User: The target is a BrxA/BrxB family bacilliredoxin from Bacteroidota, possibly one domain of it. Its sequence: MRKIDKTLIFAAVYITIENKLTTNHFLNMYPEELVAIIEAELTDSGFIPFKNAKQVTEHFANHTGTTLLVVNSMCGCAGPDARMGVVEALATNPYTPDHLVTIFPGIDEEAMEQVQNYIKPYPLSSPSIALIKDGAVVYFMERHQIKGRPSEEIAEEIADALIEHC
The starting binder is a minibinder of 84 residues: PESAREQLYRVFRRYRDDPRGLRAFFEARFEELMELYREYFEREYGGRYARRLFRKLYRAERRRFREALREVEELYREYNRENR

Backbone model:
Amino acid sequence: MRKIDKTLIFAAVYITIENKLTTNHFLNMYPEELVAIIEAELTDSGFIPFKNAKQVTEHFANHTGTTLLVVNSMCGCAGPDARMGVVEALATNPYTPDHLVTIFPGIDEEAMEQVQNYIKPYPLSSPSIALIKDGAVVYFMERHQIKGRPSEEIAEEIADALIEHC
Amino acid sequence: PESAREQLYRVFRRYRDDPRGLRAFFEARFEELMELYREYFEREYGGRYARRLFRKLYRAERRRFREALREVEELYREYNRENR
């Protein structure tokens, strides 16, 4: 995209706000920076985000051992506790997975669709947490098992799974 | 419908010979947008987490805004030179 086009698009955002015509337009879209900030809560702990289907396929074709997969979420009801629970479990537990990976449903659609093939028979729920060992899921925490639970309790369950399988 | 270029040039004409007014226009709109996000974060995430998340967003968006506004101001100066 040309520099001038980026500048025009930027300016139009703020001109539109003055008119009040599309105030809800901005609230219906996640800004790139918010997505990046939330994703960074995992990537700052060493998680590698899958951005496309090829990355997912290559990961599972080229790697053995243990993979901890976090299905991220913008949801305030379960997302923060899932991320905090995972990060705490990794920080307080010496048994670490060989690989830390994450996907962001609604953002990285192709990666999300491909990941479903590697977590069967479990549904891809957002958020969710999977521990995969040598191509088989050995631990899975679905959204309904995350929602409403304090991050400390989630961290204890994840740490137990890491101790057992890593 | 008016193109993004025509919208911007209308703002440039509104603030002809008033570069401080132009800057103030965009600064005020930026703060209005940030307030919408602050309210959204409070509703969606709540509490201390929402405030921390908003502060991170504000810093990142403020940096991007400042960089982009410098480019807008360059276009403003070019526009004024070409339309004397």
Every structure and every change in binding discussed here comes from a computer model's scoring of predicted interfaces, not from measurement.

User: The first step makes two replacements in the starting design: V to I at position 11 and Y to R at position 49. What do the old residues do?

Advisor: V11, on helix 1, packs against the target's I15. Y49, at the start of helix 3, hydrogen-bonds to the target's E41 and R83 and rests on E41 and P80. With both replaced, the design is far less likely to bind, by the model, and the starting design remains the incumbent. The binder no longer has a confidently predicted position, so new contacts can't be read. One plausible factor is that R49 brings positive charge towards the target's R83, though the pair is never separated.

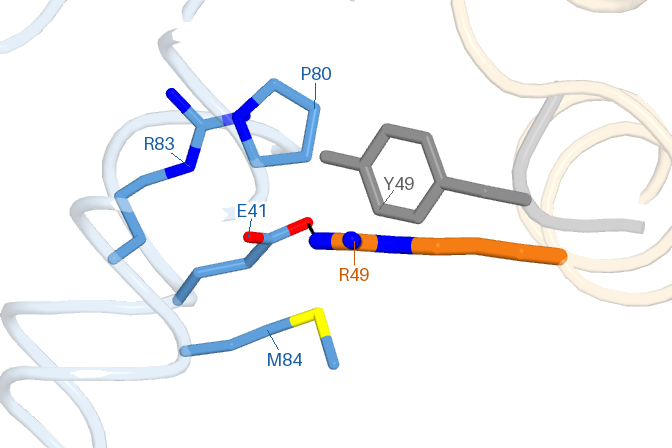
Y to R at position 49 beside target residues E41, P80, R83 and M84, with the old side chain gray, the new one orange and the target blue. Only one of the repeated predictions is pictured each time, with dashes for its possible hydrogen bonds; the text follows the consensus of the predictions, so the two can differ.

User: Next, F to L at position 25 and E to V at position 44, both on helix 2.

Advisor: F25 packs against the target's I15 and E18. E44 packs on G76, and its side chain hydrogen-bonds to that residue's backbone. The double replacement is expected to reduce affinity, so the incumbent stays. The predicted placement is too uncertain to show what L25 and V44 touch. V44 has no polar group to renew the hydrogen bond, which may contribute.

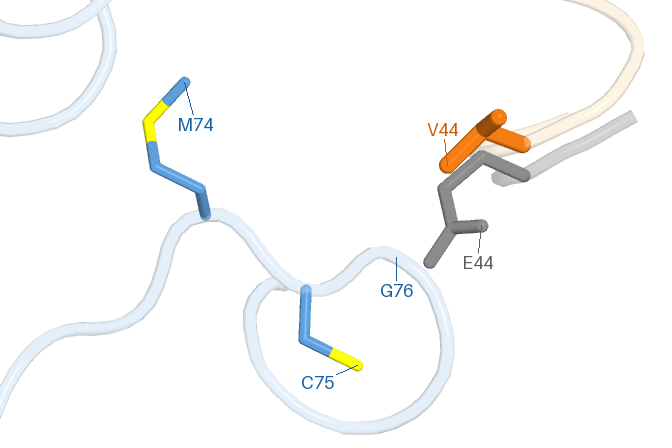
E to V at position 44, with target residues M74, C75 and G76.

User: What about F to H at position 41, on helix 2, with A to G at position 60, on helix 3?

Advisor: F41 lies against the target's L34, and A60 against E33. The model makes this version far less likely to bind, and it is not carried forward. Again there is no trustworthy placement from which to read new contacts. Histidine is more polar than phenylalanine and so a poorer partner for L34, but the loss can't be pinned on either replacement.

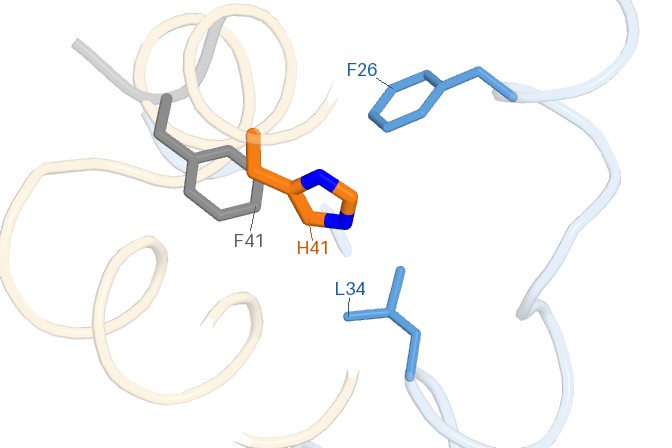
F to H at position 41, with target residues F26 and L34.

User: The next step puts E for Q at position 7 and M for L at position 33.

Advisor: Q7, on helix 1, packs on the target's I15. L33, in the middle of helix 2, sits among Y14, I17 and F26. The prediction is essentially level with the incumbent, which is kept. E7 still packs on I15. M33 holds Y14 and I17, picks up V13 and lets go of F26. Elsewhere, R29 gains a salt bridge with the target's E18, while L53 loses I38. Methionine is also nonpolar, which probably explains why this pocket tolerates it.

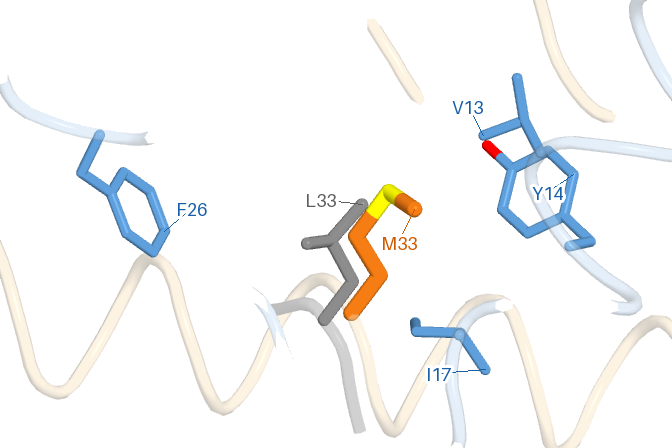
L to M at position 33, with target residues V13, Y14, I17 and F26.

User: Now three together: L to K at position 36, L to V at position 57 and E to D at position 74.

Advisor: L36, on helix 2, only grazes the target's T23. L57, on helix 3, packs against E33, L34 and I37. E74 has no steady contact. Predicted binding hardly moves, and the incumbent holds. K36 now brushes L21, D74 still touches nothing steadily, and V57 keeps only L34. The smaller valine likely reaches less of the surface; why that costs so little is not clear from the contacts.

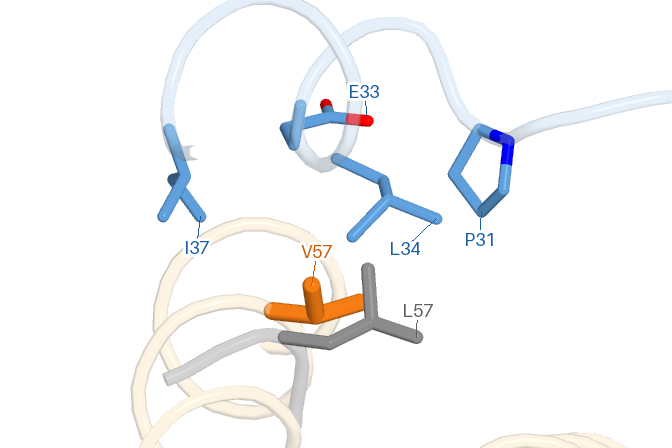
L to V at position 57, with target residues P31, E33, L34 and I37.

User: And Y to R at position 40, L to H at position 53 and F to W at position 65?

Advisor: Y40, on helix 2, packs on the target's L27. On helix 3, L53 covers L34 and I38, and F65 lies against F10 and Y14. This trio is far less likely to bind, by the model, so it is dropped. The binder's placement becomes unreliable, and no new contacts can be named. Two of the changes put polar side chains against nonpolar target residues, a likely handicap, but the three effects remain tangled.

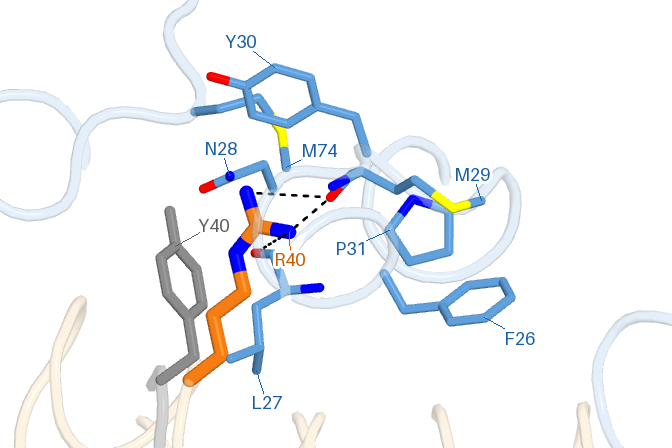
Y to R at position 40, with target residues F26, L27, N28, M29, Y30, P31 and M74.

User: Then R to K at position 14, F to M at position 26 and E to F at position 32.

Advisor: R14, on helix 1, forms a salt bridge with the target's E18. On helix 2, F26 packs against A11 and Y14, while E32 just grazes I17. The set is expected to reduce affinity, and the incumbent is unchanged. The model gives no dependable placement for the new side chains. K14 keeps the positive charge, so the loss of F26's aromatic ring beside Y14 is one candidate cause, unproven here.

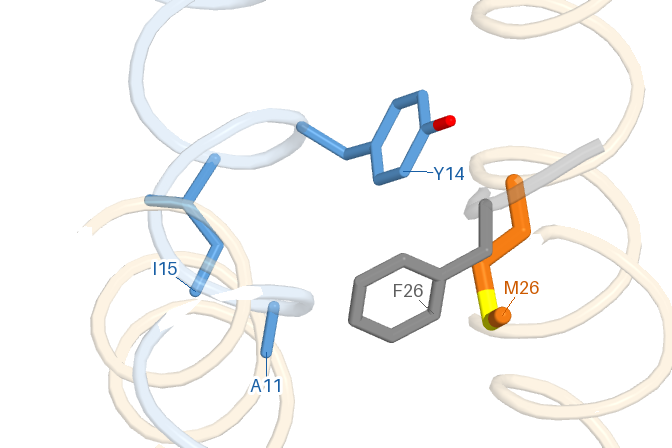
F to M at position 26, laid onto the earlier design's pose, with target residues A11, Y14 and I15.

User: Another three: F to N at position 41, E to Q at position 44 and A to S at position 60.

Advisor: The old residues are familiar: F41 on the target's L34, E44 hydrogen-bonded to the backbone of G76, and A60 against E33. Replacing all three leaves the design far less likely to bind, and the incumbent stays. Contacts can't be read from so uncertain a prediction. Q44 could still hydrogen-bond, so polar N41 facing L34 may matter more, but this step doesn't isolate it.

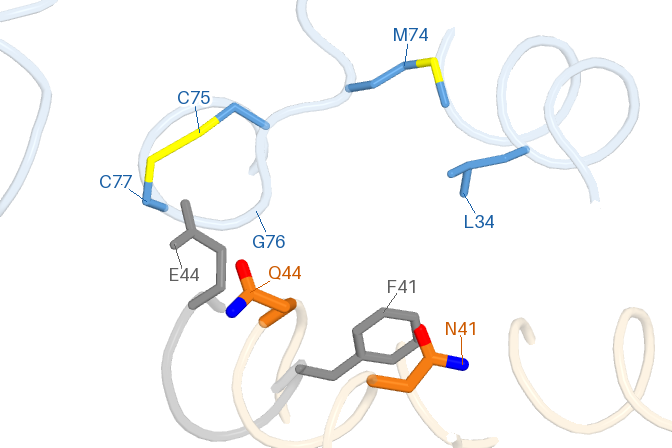
E to Q at position 44 and F to N at position 41, with target residues L34, M74, C75, G76 and C77.

User: What if L33 becomes E, E44 becomes P and K56 becomes E?

Advisor: L33 is nestled among the target's Y14, I17 and F26, E44 holds G76, and K56, on helix 3, packs on I37. The combination is predicted to be far less likely to bind and goes no further. No confident arrangement survives to show the replacements at work. A charged E33 among those largely nonpolar neighbors is a probable problem, with the other two changes as possible accomplices.

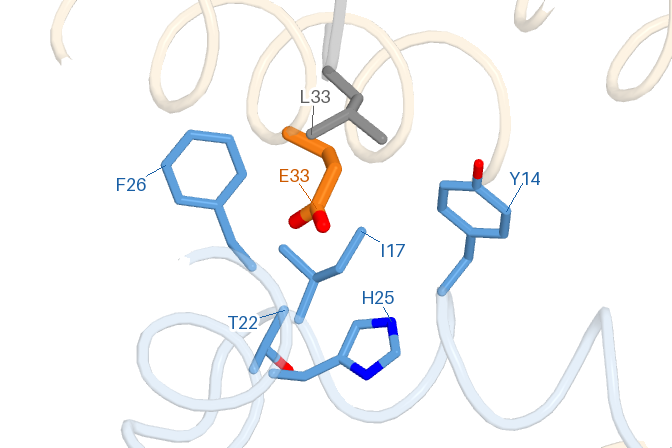
L to E at position 33, with target residues Y14, I17, T22, H25 and F26.

User: Three more on helix 2: F to Y at position 30, Y to K at position 37 and E to N at position 44.

Advisor: F30 packs on the target's Y14, Y37 on P31, and E44 on G76, with its hydrogen bond to the backbone there. Together the replacements are expected to reduce affinity, so the incumbent remains. The new contacts are unresolved. K37 gives up an aromatic ring beside P31, which may hurt, but the step can't say how much each change contributes.

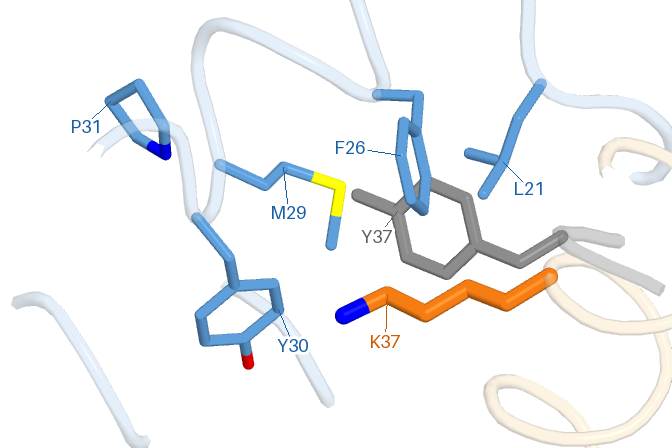
Y to K at position 37, with target residues L21, F26, M29, Y30 and P31.

User: Next, A to F at position 4, near the start of helix 1, and A to V at position 60.

Advisor: A4 packs on the target's L8, and A60 on E33. The model sees about the same binding as before, and the incumbent is kept. F4 reaches A12 as well as L8, whereas V60 only grazes E33. F26 also gains I15, but L8 of the binder loses A11, L53 loses I38 and E61 loses E33. The larger F4 probably gains surface that is offset by these losses.

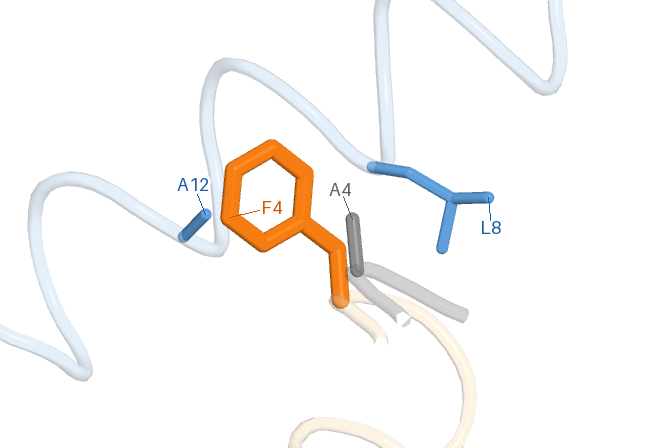
A to F at position 4, with target residues L8 and A12.

User: And L to F at position 33, L to N at position 36 and A to L at position 68?

Advisor: L33 touches the target's Y14, I17 and F26, L36 grazes T23, and A68, on helix 3, packs on F10. Predicted binding is again roughly unchanged, and the incumbent stands. F33 adds V13, N36 now packs on F26, and L68 spreads over T7, F10, A11 and Y14. The R29 side chain also gains hydrogen bonds to the backbone of Y14 and I15. Against that, R14 loses its salt bridge with E18, which may help cancel the gains.

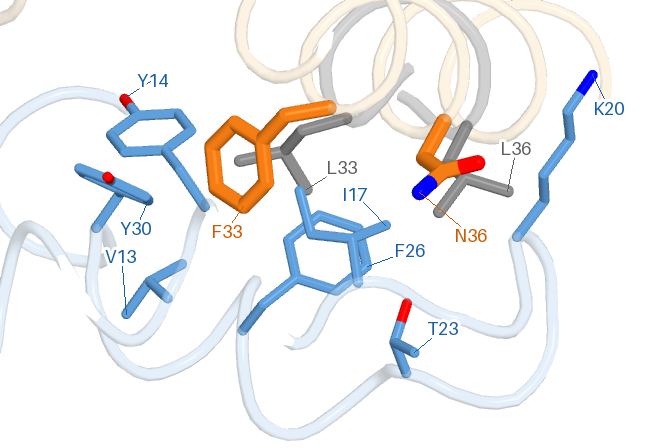
L to F at position 33 and L to N at position 36, with target residues V13, Y14, I17, K20, T23, F26 and Y30.

User: Now F to I at position 41, L to F at position 57 and R to E at position 62.

Advisor: F41 packs on the target's L34, L57 on E33, L34 and I37, and R62, on helix 3, has no steady contact. This version is far more likely to bind, by the model, and becomes the incumbent. F57 keeps all its partners and adds P31. I41 barely reaches L34, and E62 still touches nothing steadily. L53 gains I37 and R64 gains F10, even as R14 loses its salt bridge with E18. The larger, aromatic F57 is the likeliest contributor, though the three are not tested apart.

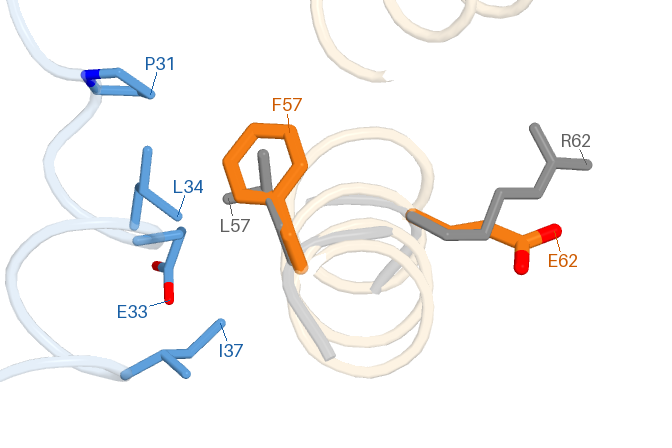
L to F at position 57 and R to E at position 62, with target residues P31, E33, L34 and I37.

User: Building on that design, F to H at position 65 and A to F at position 68.

Advisor: F65 packs on the target's F10 and Y14, and A68 on F10. The pair is expected to enhance affinity further, so it is carried forward as the incumbent. H65 gives up F10 but packs on Y14 and hydrogen-bonds to it. F68 covers T7, F10, A11 and Y14. R64 also gains a hydrogen bond to Y14, though it leaves E33, and F26 loses A11 and I15. A plausible reading is that F68 covers the nonpolar surface while H65 adds a polar link; their shares are unknown.

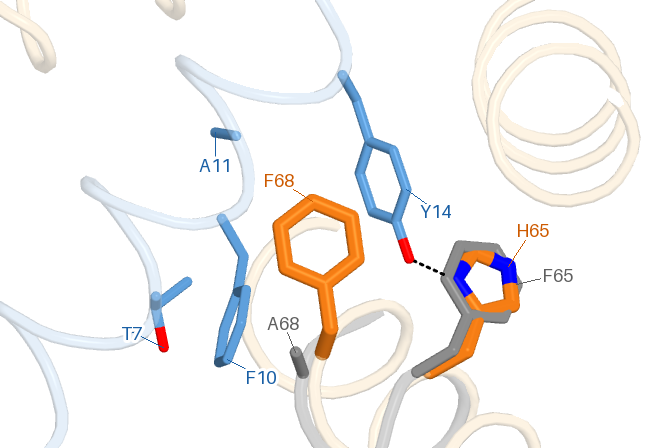
A to F at position 68 and F to H at position 65, with target residues T7, F10, A11 and Y14.

User: From there, A to R at position 28, Y to F at position 45 and R to E at position 64?

Advisor: A28, on helix 2, has no steady contact. Y45, at that helix's end, packs on the target's I38, M74, G76 and P80, and its side chain hydrogen-bonds to the backbone of M74. R64 packs on F10 and hydrogen-bonds to Y14. The trio is less likely to bind, by the model, and the incumbent stays. F45 loses M74 and the hydrogen bond, while R28 still finds nothing steady. E64 keeps F10 and gains a salt bridge with K6, but loses the bond to Y14 and sits near E33, a like charge. The lost hydrogen bonds probably outweigh the new salt bridge.

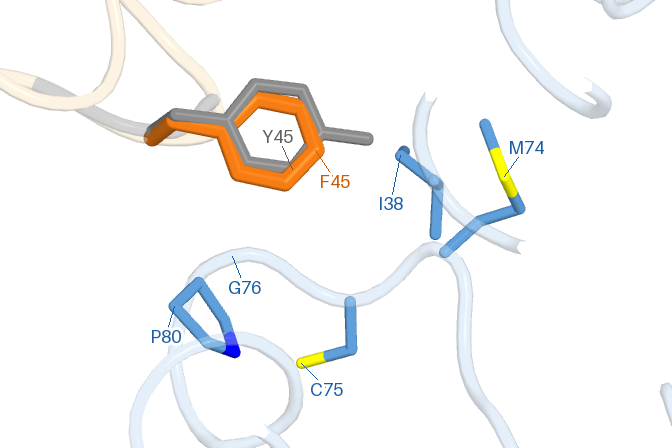
Y to F at position 45, with target residues I38, M74, C75, G76 and P80.

User: Which design is best overall?

Advisor: The one with I41, F57, E62, H65 and F68. It is predicted to be far more likely to bind than the starting design, with a confidently modelled interface. Its sequence: PESAREQLYRVFRRYRDDPRGLRAFFEARFEELMELYREYIEREYGGRYARRLFRKFYRAEERRHREFLREVEELYREYNRENR

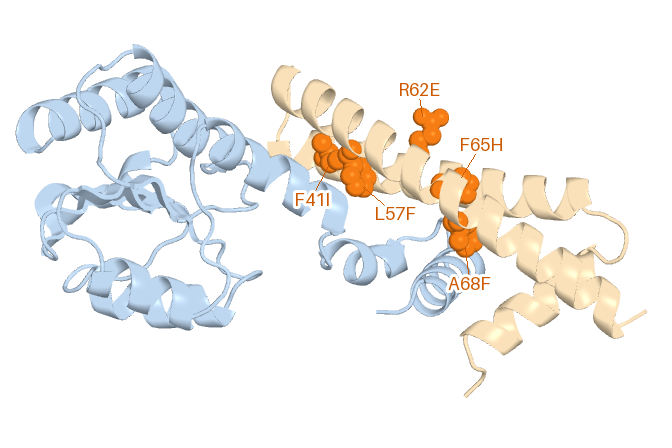
The whole final complex, target pale blue and binder pale orange, with side chains that differ from the start as orange spheres.

User: So what does this target want from a binder?

Advisor: The predictions favor a broad nonpolar face on helices 2 and 3, edged with a few well-placed polar groups. At position 57, a large aromatic side chain looks best against the target's P31, L34 and I37; valine there gains nothing. Position 68 suits phenylalanine over F10, A11 and Y14, and leucine reaches the same residues without a clear gain. Histidine at 65 pairs well with Y14, while tryptophan appears only in a failing trio. Position 33 accepts leucine, methionine or phenylalanine, but glutamate there goes with a large predicted loss.

For the polar edge, keep E44 near G76, since all four substitutes tried there, V, Q, P and N, come in weaker sets. Y45 and Y49 are also worth keeping for their hydrogen bonds, as is R64, which reaches Y14 without adding negative charge near E33.

Avoid polar side chains facing L34 from position 41, where histidine and asparagine both accompany large losses and isoleucine is accepted. Positions 36 and 62 look permissive. Most of these replacements were made in groups, so each lesson is a lead to test singly, not a settled rule.